Side-chain swaps in a minibinder against BilS

The starting design is a 66-residue minibinder modelled against BilS, a flavodoxin family protein from Erysipelotrichaceae. Every structure and binding effect described here comes from computation, not measurement.

Target: MKYAIIYSSQTGNTALLAHHIQCYFKNDECVYYGPITNECIKADIIFIGFWTDKGTCDGPLSEFLKMLQSEKIFLFGTAGFGGSPQYFQTIINNIKSFINPSNQIVGTYMCQGKMPMSIRERYVQLAIENPHKFLPLIENFDEAFSHPDSNDFQKLTDILSTLPNHM

Starting binder: SVREAVEQVLDDYANGKFKSARELLAALREVKEILRGADDNDVDKDDLDYFYYLLSEAEEAAAEEQ

This is the structural model for those sequences.
């Protein structure tokens, strides 16, 4: 199988998932691995990695997605809020809206990812004056801190193993 | 401003203003329409991420009430 991995990552979470996918397909031909590119990618599957920005992917990635035609696409990504399949599905649906129907979405995956420590530091200061708002946000930060974890990677592996006829 | 609208609904939620999932969802949807109309959005990324998370949770919870 020929495949490409194109991803955008702010905090390294999505890059960890990208690396895991490459390791899973170590016996296949990776024709591209890295950031958004204008180069023509000839692959059987394009793995596209995103981080969640305002309920969707970042602007440069959304513009890249609009340009894809007649490709097989696997979407993978991370968000700072986890534990909600509905939330992840909402984000996936928003991202799919950028993707021309000539493309085929062959799979999707999202997990929680750790947030920068500066966010926790900010929430702690704000919780002095507004604990009802910011204590739950600190709790979410602490839950996210260990993610992506080995269980997240195993779930991704399980999904990758179900991909149809790529040999 | 759209920033103030997002901040206000998140504060109202934190302060227990909404007594049902449907009430919360209605408030979040009103703010979502304001966001949809904005050309240039200066809302803090973390507030928007939390807003969309709550919107998704409220949609699920309100559906269970029906």
């Amino acid at each position: 199988m020929k495949y490409a991995i194109i991803y955008s990552s702010q905090t390294g979470n999505t890059a960890l998932l990208a690396h895991h996918i490459q390791c899973y397909f170590k016996n296949d031909e990776c024709v591209y691995y890295g950031p958004i590119t204008n180069e023509c990618i000839k692959a059987d599957i394009i793995f596209i990695g995103f981080w969640t920005d305002k309920g969707t992917c970042d602007g440069p990635l959304s513009e890249f997605l609009k340009m894809l035609q007649s490709e097989k696409i696997f979407l993978f990504g991370t968000a700072g809020f986890g534990g909600s399949p509905q939330y992840f599905q909402t984000i996936i649906n928003n991202i799919k809206s950028f993707i021309n129907p000539s493309n085929q979405i062959v799979g999707t995956y999202m997990c929680q990812g750790k947030m920068p420590m500066s966010i926790r530091e900010r929430y702690v200061q704000l919780a002095i004056e507004n604990p009802h708002k910011f204590l739950p946000l600190i709790e979410n930060f602490d839950e996210a801190f260990s993610h992506p974890d080995s269980n997240d990677f195993q779930k991704l592996t399980d999904i990758l193993s179900t991909l149809p006829n790529h040999m | 401003s759209v920033r103030e609208a997002v901040e206000q609904v998140l504060d109202d939620y934190a302060n227990g203003k909404f007594k049902s999932a449907r009430e919360l969802l209605a408030a979040l949807r009103e703010v979502k329409e304001i966001l949809r109309g904005a050309d240039d959005n200066d809302v803090d990324k973390d507030d928007l991420d939390y807003f969309y998370y709550l919107l998704s949770e409220a949609e699920e919870a309100a559906a269970e009430e029906q």

The binder's third helix lies across the target's Trp51–Gly55 stretch, Phe81 and Tyr87, while its first helix meets the target's His132 and Lys133. Each variant is built from the current lead, initially this design, and compared with it.

1. Q: Is the Leu48→Trp variant predicted to bind more tightly than the current lead?
A: No, predicted binding is essentially unchanged. Both side chains rest against the target's Lys54, and the larger ring finds no new partner. Leucine stays.

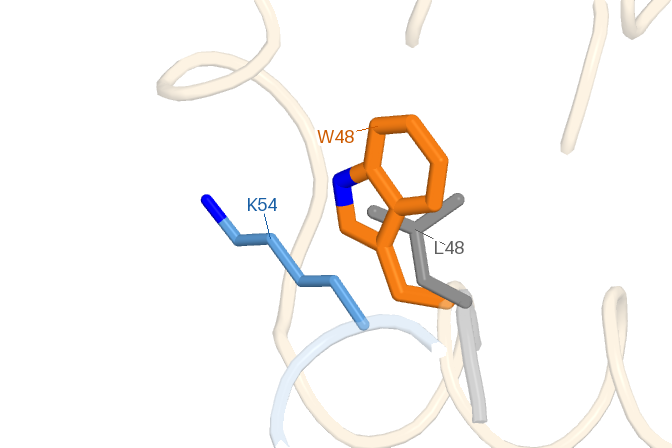
Leu48→Trp beside the target's Lys54, with the old side chain gray, the new one orange and target residues blue. Each close-up shows one of several predicted models, with close polar atoms joined by dashes; the discussion ignores those that don't recur across predictions.

2. Q: Suppose Asp11→Ile and Asp49→Asn are swapped in. Is that a predicted upgrade?
A: No, a large predicted downgrade, with no reliable placement of the binder. In the lead, Asp11 forms a salt bridge with the target's Lys133, while Asp49 hydrogen-bonds to the target's Lys54 backbone and touches Phe81. Both swaps remove a negative charge, and either could be responsible.

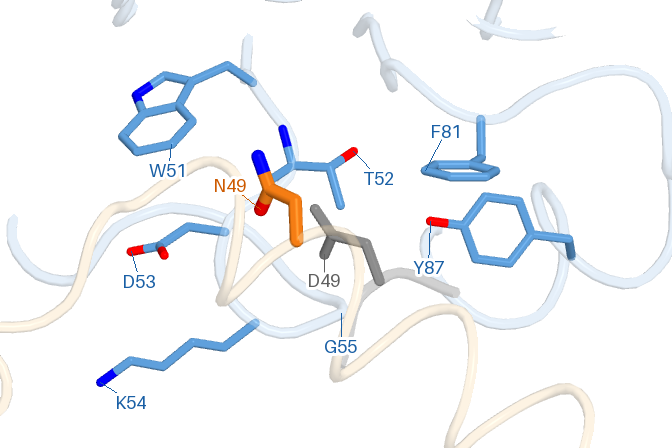
Asp49→Asn near the target's Lys54 and Phe81.

3. Q: What verdict does the prediction give Asp11→Arg?
A: Strongly unfavourable; predicted binding falls sharply and the pose becomes uncertain. Arginine puts a positive charge where aspartate pairs with the target's Lys133, probably turning attraction into repulsion.

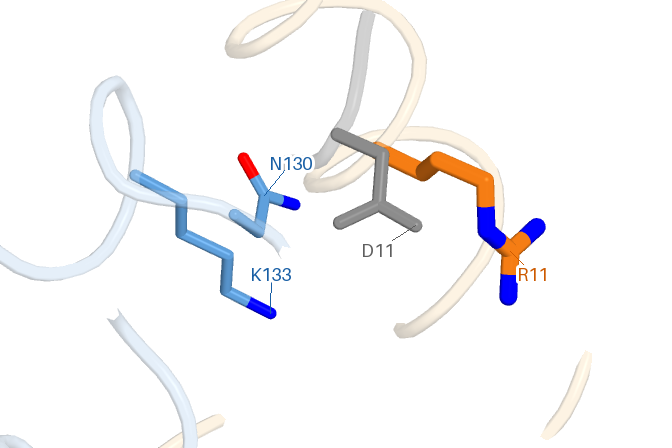
Asp11→Arg with the target's Asn130 and Lys133.

4. Q: Do Asp11→Gln and Tyr50→Lys bring about stronger predicted binding?
A: No, predicted binding weakens greatly, leaving no trustworthy pose. Glutamine cannot form the salt bridge to the target's Lys133, and lysine replaces a ring nestled against the target's hydrophobic Phe81 and Leu137. Both changes are plausible causes.

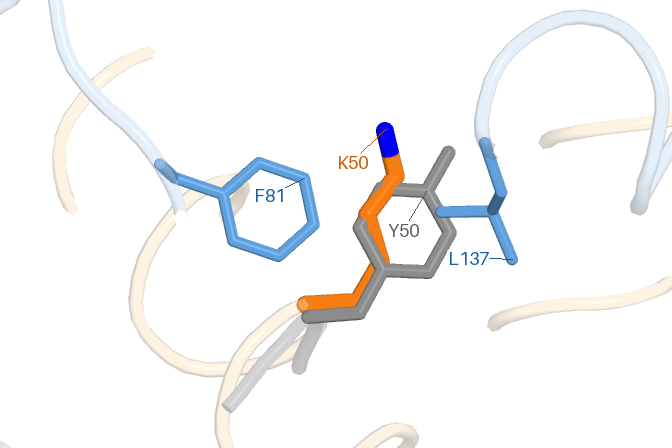
Tyr50→Lys beside the target's Phe81 and Leu137.

5. Q: With Asp11→Glu and Tyr52→Asp, is the binder expected to hold the target more tightly?
A: No, predicted binding is much weaker, and no dependable pose emerges. Glutamate keeps the charge facing the target's Lys133 but is longer. Aspartate removes the ring covering the target's Lys54 and Gly55. Poor reach or lost packing could each explain the result.

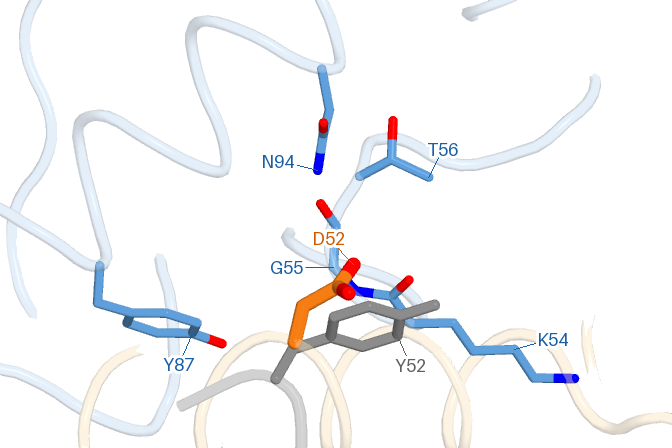
Tyr52→Asp, superimposed on the lead, near the target's Lys54 and Gly55.

6. Q: Would swapping in Leu10→Gln be an upgrade in the model?
A: Yes, a predicted upgrade. Leucine only grazes the target's Lys133, whereas glutamine lies against it and forms a hydrogen bond, as suits an amide beside a charged amine. Elsewhere, the binder's Asp11 and Asp46 gain hydrogen bonds to the target's Asn130 and Tyr123, respectively, and the binder's Asp47 pairs with the target's Arg122. This variant becomes the current lead.

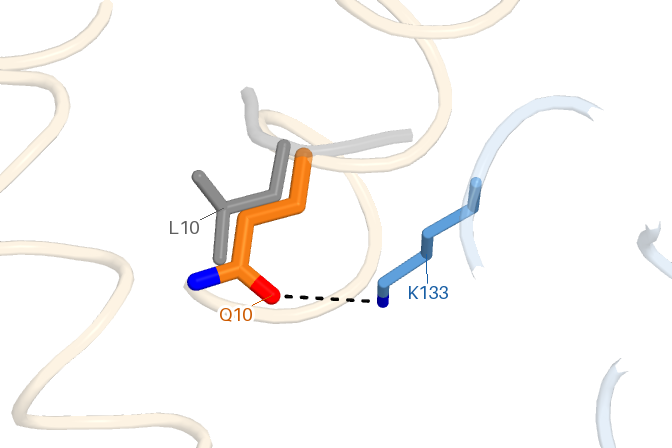
Leu10→Gln beside the target's Lys133.

7. Q: What is the computed verdict on Asp40→Pro with Ser56→Glu?
A: Strongly unfavourable; predicted binding drops steeply and the placement is unreliable. Proline removes a loop salt bridge to the target's Lys54. Glutamate puts a longer, charged side chain where serine fits against the target's Tyr87 and hydrogen-bonds to Thr90. Their effects cannot be separated.

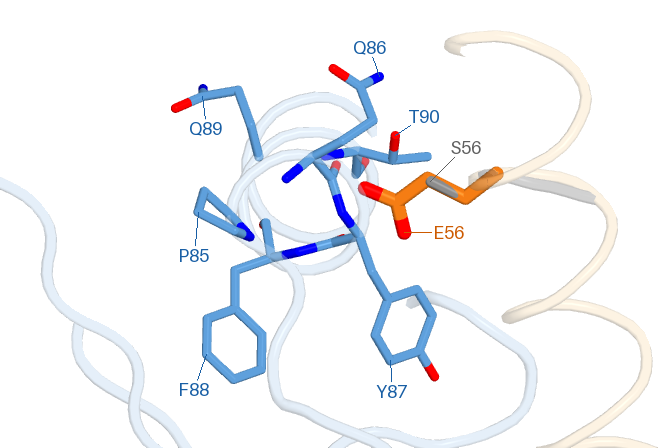
Ser56→Glu, superimposed on the lead, near the target's Gln86, Tyr87 and Thr90.

8. Q: Does Leu48→Val strengthen predicted binding?
A: No, predicted binding roughly matches the lead, which stays. Valine still touches the target's Lys54, and the binder's Asp40 backbone gains a hydrogen bond to that lysine. However, the binder's Gln10 loses its packing against the target's Lys133, and Asp46 its bond to the target's Tyr123. Side-chain size seems to matter little at position 48.

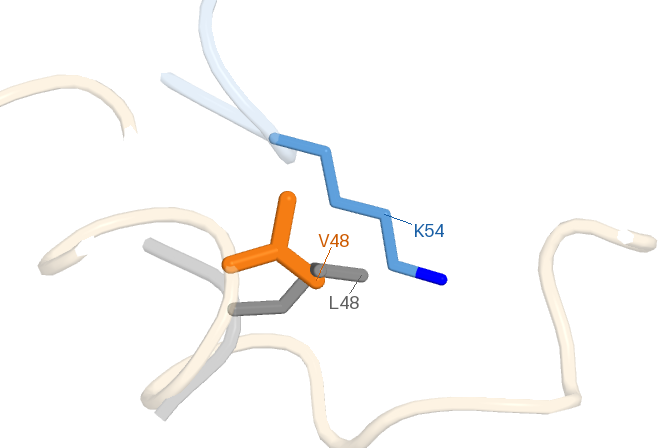
Leu48→Val beside the target's Lys54.

9. Q: Is the variant with Ala14→Glu and Asp49→Asn modelled as binding more tightly?
A: No, predicted binding is far weaker, without a credible pose. In the lead, Ala14 tucks against the target's His132 and Lys133, and Asp49 touches the target's Phe81. Added bulk at the first site or lost charge at the second may be to blame.

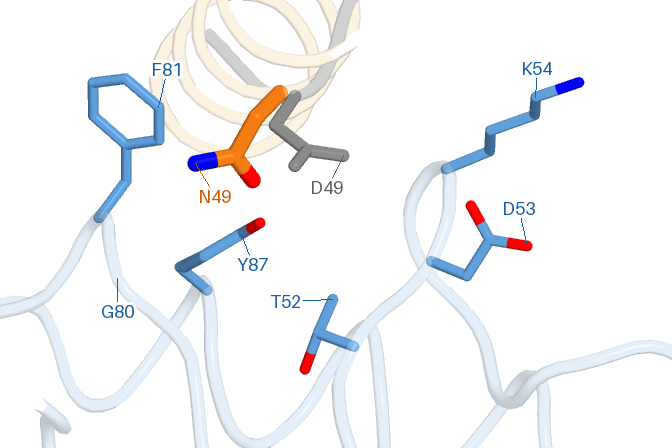
Asp49→Asn, superimposed on the lead, near the target's Lys54 and Phe81.

10. Q: Suppose Tyr53→Leu and Ser56→Leu go in together. Is that an expected upgrade?
A: No, a predicted downgrade. Leu53 still meets the target's Phe81 and Tyr87, but without an aromatic face. Leu56 keeps touching the target's Tyr87 and Thr90 and reaches Gly55, yet cannot hydrogen-bond to Thr90. The binder's Glu57 gains a bond to the target's Ser84 backbone, while the binder's Leu48 and Tyr52 lose contact with the target's Lys54 and Gly55, respectively. The pair seems to fit less snugly.

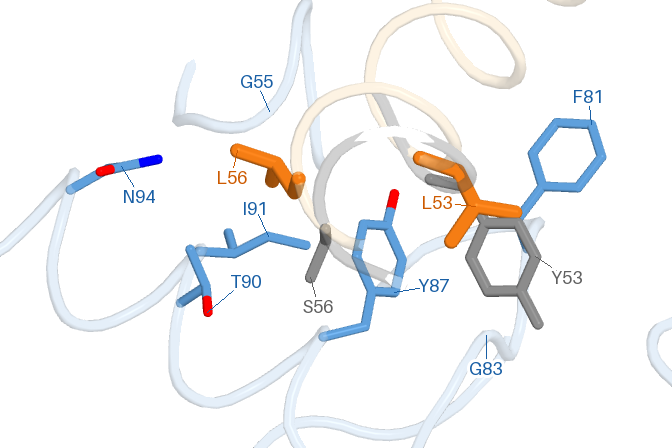
Tyr53→Leu and Ser56→Leu among the target's Gly55, Phe81, Tyr87 and Thr90.

11. Q: How does the prediction judge Leu48→Gly with Glu57→Lys?
A: Favourable; predicted binding goes up. Glycine hardly reaches the target's Lys54, and lysine gives up glutamate's hydrogen bond to the target's Ser84. The backbones of the binder's Asp40 and Val43 now hydrogen-bond to the target's Lys54, perhaps because removing leucine makes room. Meanwhile, the binder's Asp44, Asp46 and Ser56 lose polar links to the target's Arg122, Tyr123 and Thr90, respectively. The contacts do not clearly explain the gain, and neither swap can be credited alone. Both enter the lead.

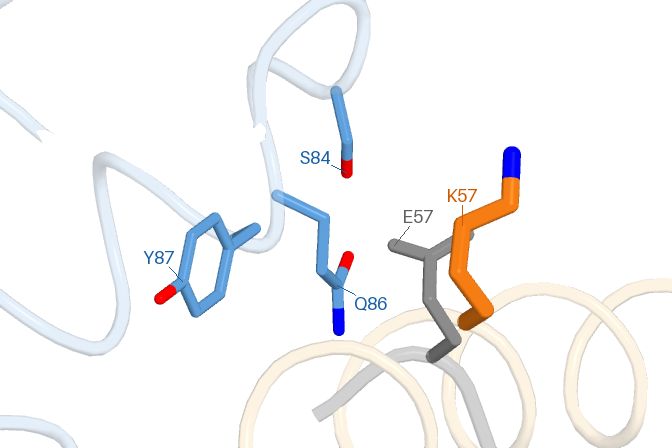
Glu57→Lys near the target's Ser84, Gln86 and Tyr87.

12. Q: Do Asp46→Gln and Tyr52→Trp yield stronger computed binding?
A: Yes, stronger binding is predicted. Glutamine trades a salt bridge with the target's Arg122 for packing against Ile119. Tryptophan still covers the target's Lys54 and Gly55, reaches Thr90 and hydrogen-bonds to the Lys54 backbone, a role suited to its broad ring and NH group. The binder's Asp11 loses its bond to the target's Asn130. Better packing may outweigh the losses, though each swap's share is unknown. Both are carried forward.

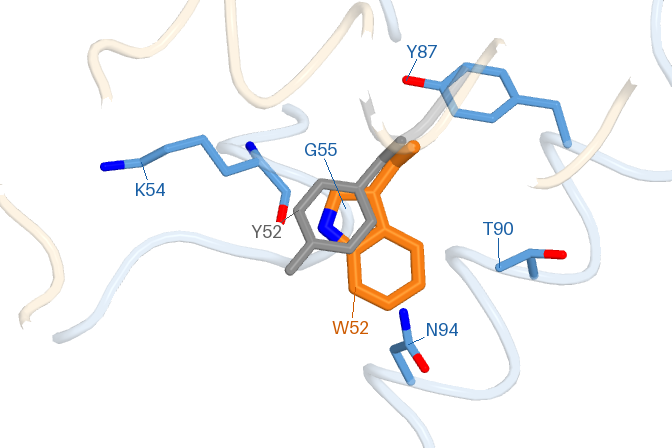
Tyr52→Trp with the target's Lys54, Gly55 and Thr90.

13. Q: Is the Ala14→Glu variant expected to bind more tightly than the lead?
A: No, predicted binding is weaker. Glutamate touches the target's His132 and Lys133 as alanine does, but forms no salt bridge. It may be paying to bury a charge without a partner.

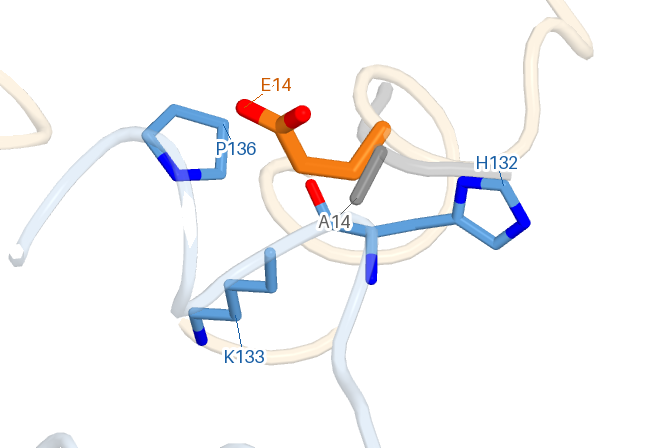
Ala14→Glu beside the target's His132, Lys133 and Pro136.

14. Q: Would Asp49→Pro be a modelled upgrade?
A: No, a large predicted downgrade, and the binder sits differently. Proline touches the target's Phe81 and Tyr123 but loses aspartate's hydrogen bond to the Lys54 backbone. Lacking a backbone NH, it may also distort the third helix.

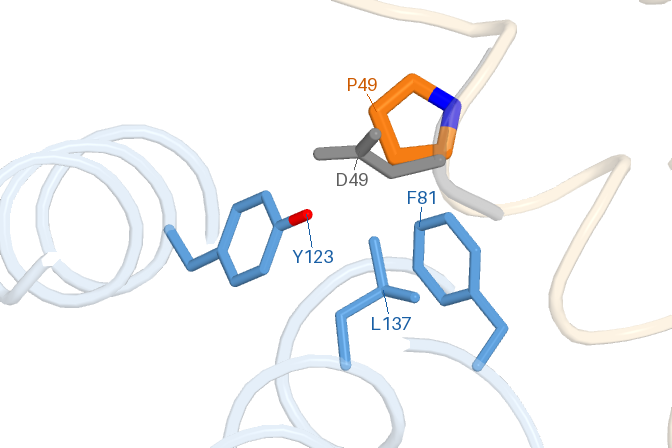
Asp49→Pro, with the two designs superimposed, near the target's Phe81, Tyr123 and Leu137.

15. Q: What is the computed verdict on Ala14→Glu with Asp49→Asn in the current lead?
A: Strongly unfavourable; predicted binding goes far down. Asparagine keeps the bond to the target's Lys54 backbone and the contact with Phe81. However, Glu14 no longer touches the target's His132, and the binder's Lys45 loses its bond to the target's Thr52 backbone. Since Ala14→Glu alone costs less, asparagine appears to add harm, perhaps through the missing charge.

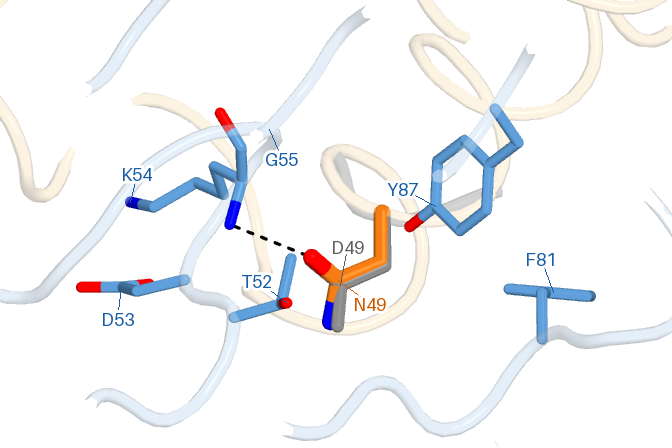
Asp49→Asn near the target's Thr52, Lys54 and Phe81.

16. Q: Do Asp49→Ser and Tyr50→Lys bring about stronger predicted binding?
A: No, predicted binding weakens sharply, and the binder cannot be placed with confidence. Serine is shorter than the aspartate bonded to the target's Lys54 backbone, and uncharged. Lysine replaces the ring against the target's Phe81 and Leu137. Either could undermine the interface.

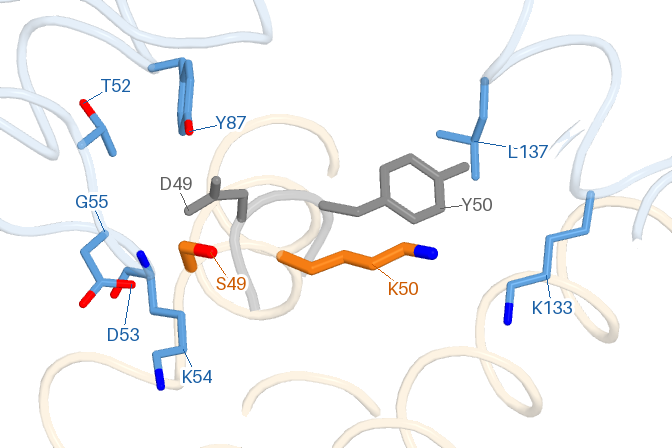
Asp49→Ser and Tyr50→Lys, superimposed on the lead, near the target's Lys54 and Leu137.

The best design overall is variant 12, carrying Leu10→Gln, Asp46→Gln, Leu48→Gly, Tyr52→Trp and Glu57→Lys. It is predicted to bind far better than the start, with a confidently modelled interface.

Final binder: SVREAVEQVQDDYANGKFKSARELLAALREVKEILRGADDNDVDKQDGDYFWYLLSKAEEAAAEEQ

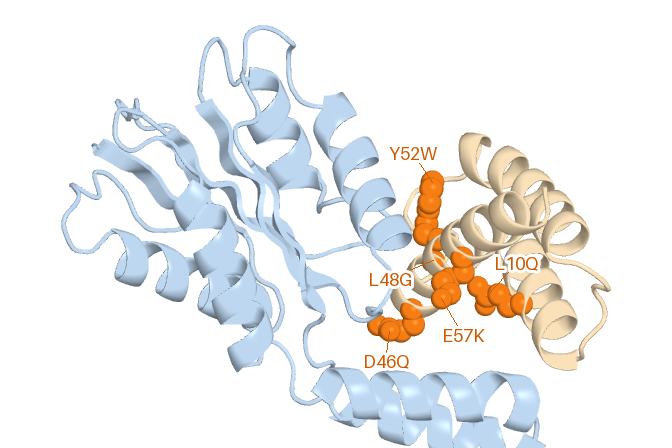
The final complex, with the target pale blue, the binder pale orange and side chains that differ from the start as orange spheres.

Against this target, the predictions favour aspartate at binder position 11, facing the target's Lys133, and at position 49, bonded to the target's Lys54 backbone. Near the target's His132 and Lys133, they prefer a small alanine at binder position 14 and a polar glutamine at 10, although that glutamine's contact is not evident in the final model.

They also favour aromatic binder residues: Tyr50 against the target's Phe81 and Leu137, Trp52 over the target's Lys54 and Gly55, and Tyr53 against the target's Phe81 and Tyr87. The binder's small Ser56 suits the target's Thr90, with their hydrogen bond present again in the final model. Evidence for these residues comes from paired swaps and is less certain. Binder position 48 needs no bulk, and position 46 can do without its charge.

The predictions argue against positive charge at binder position 11, glutamate at 14, proline or loss of the acid at 49 and, more tentatively, charged replacements for the rings at 50 and 52 or larger side chains at 56.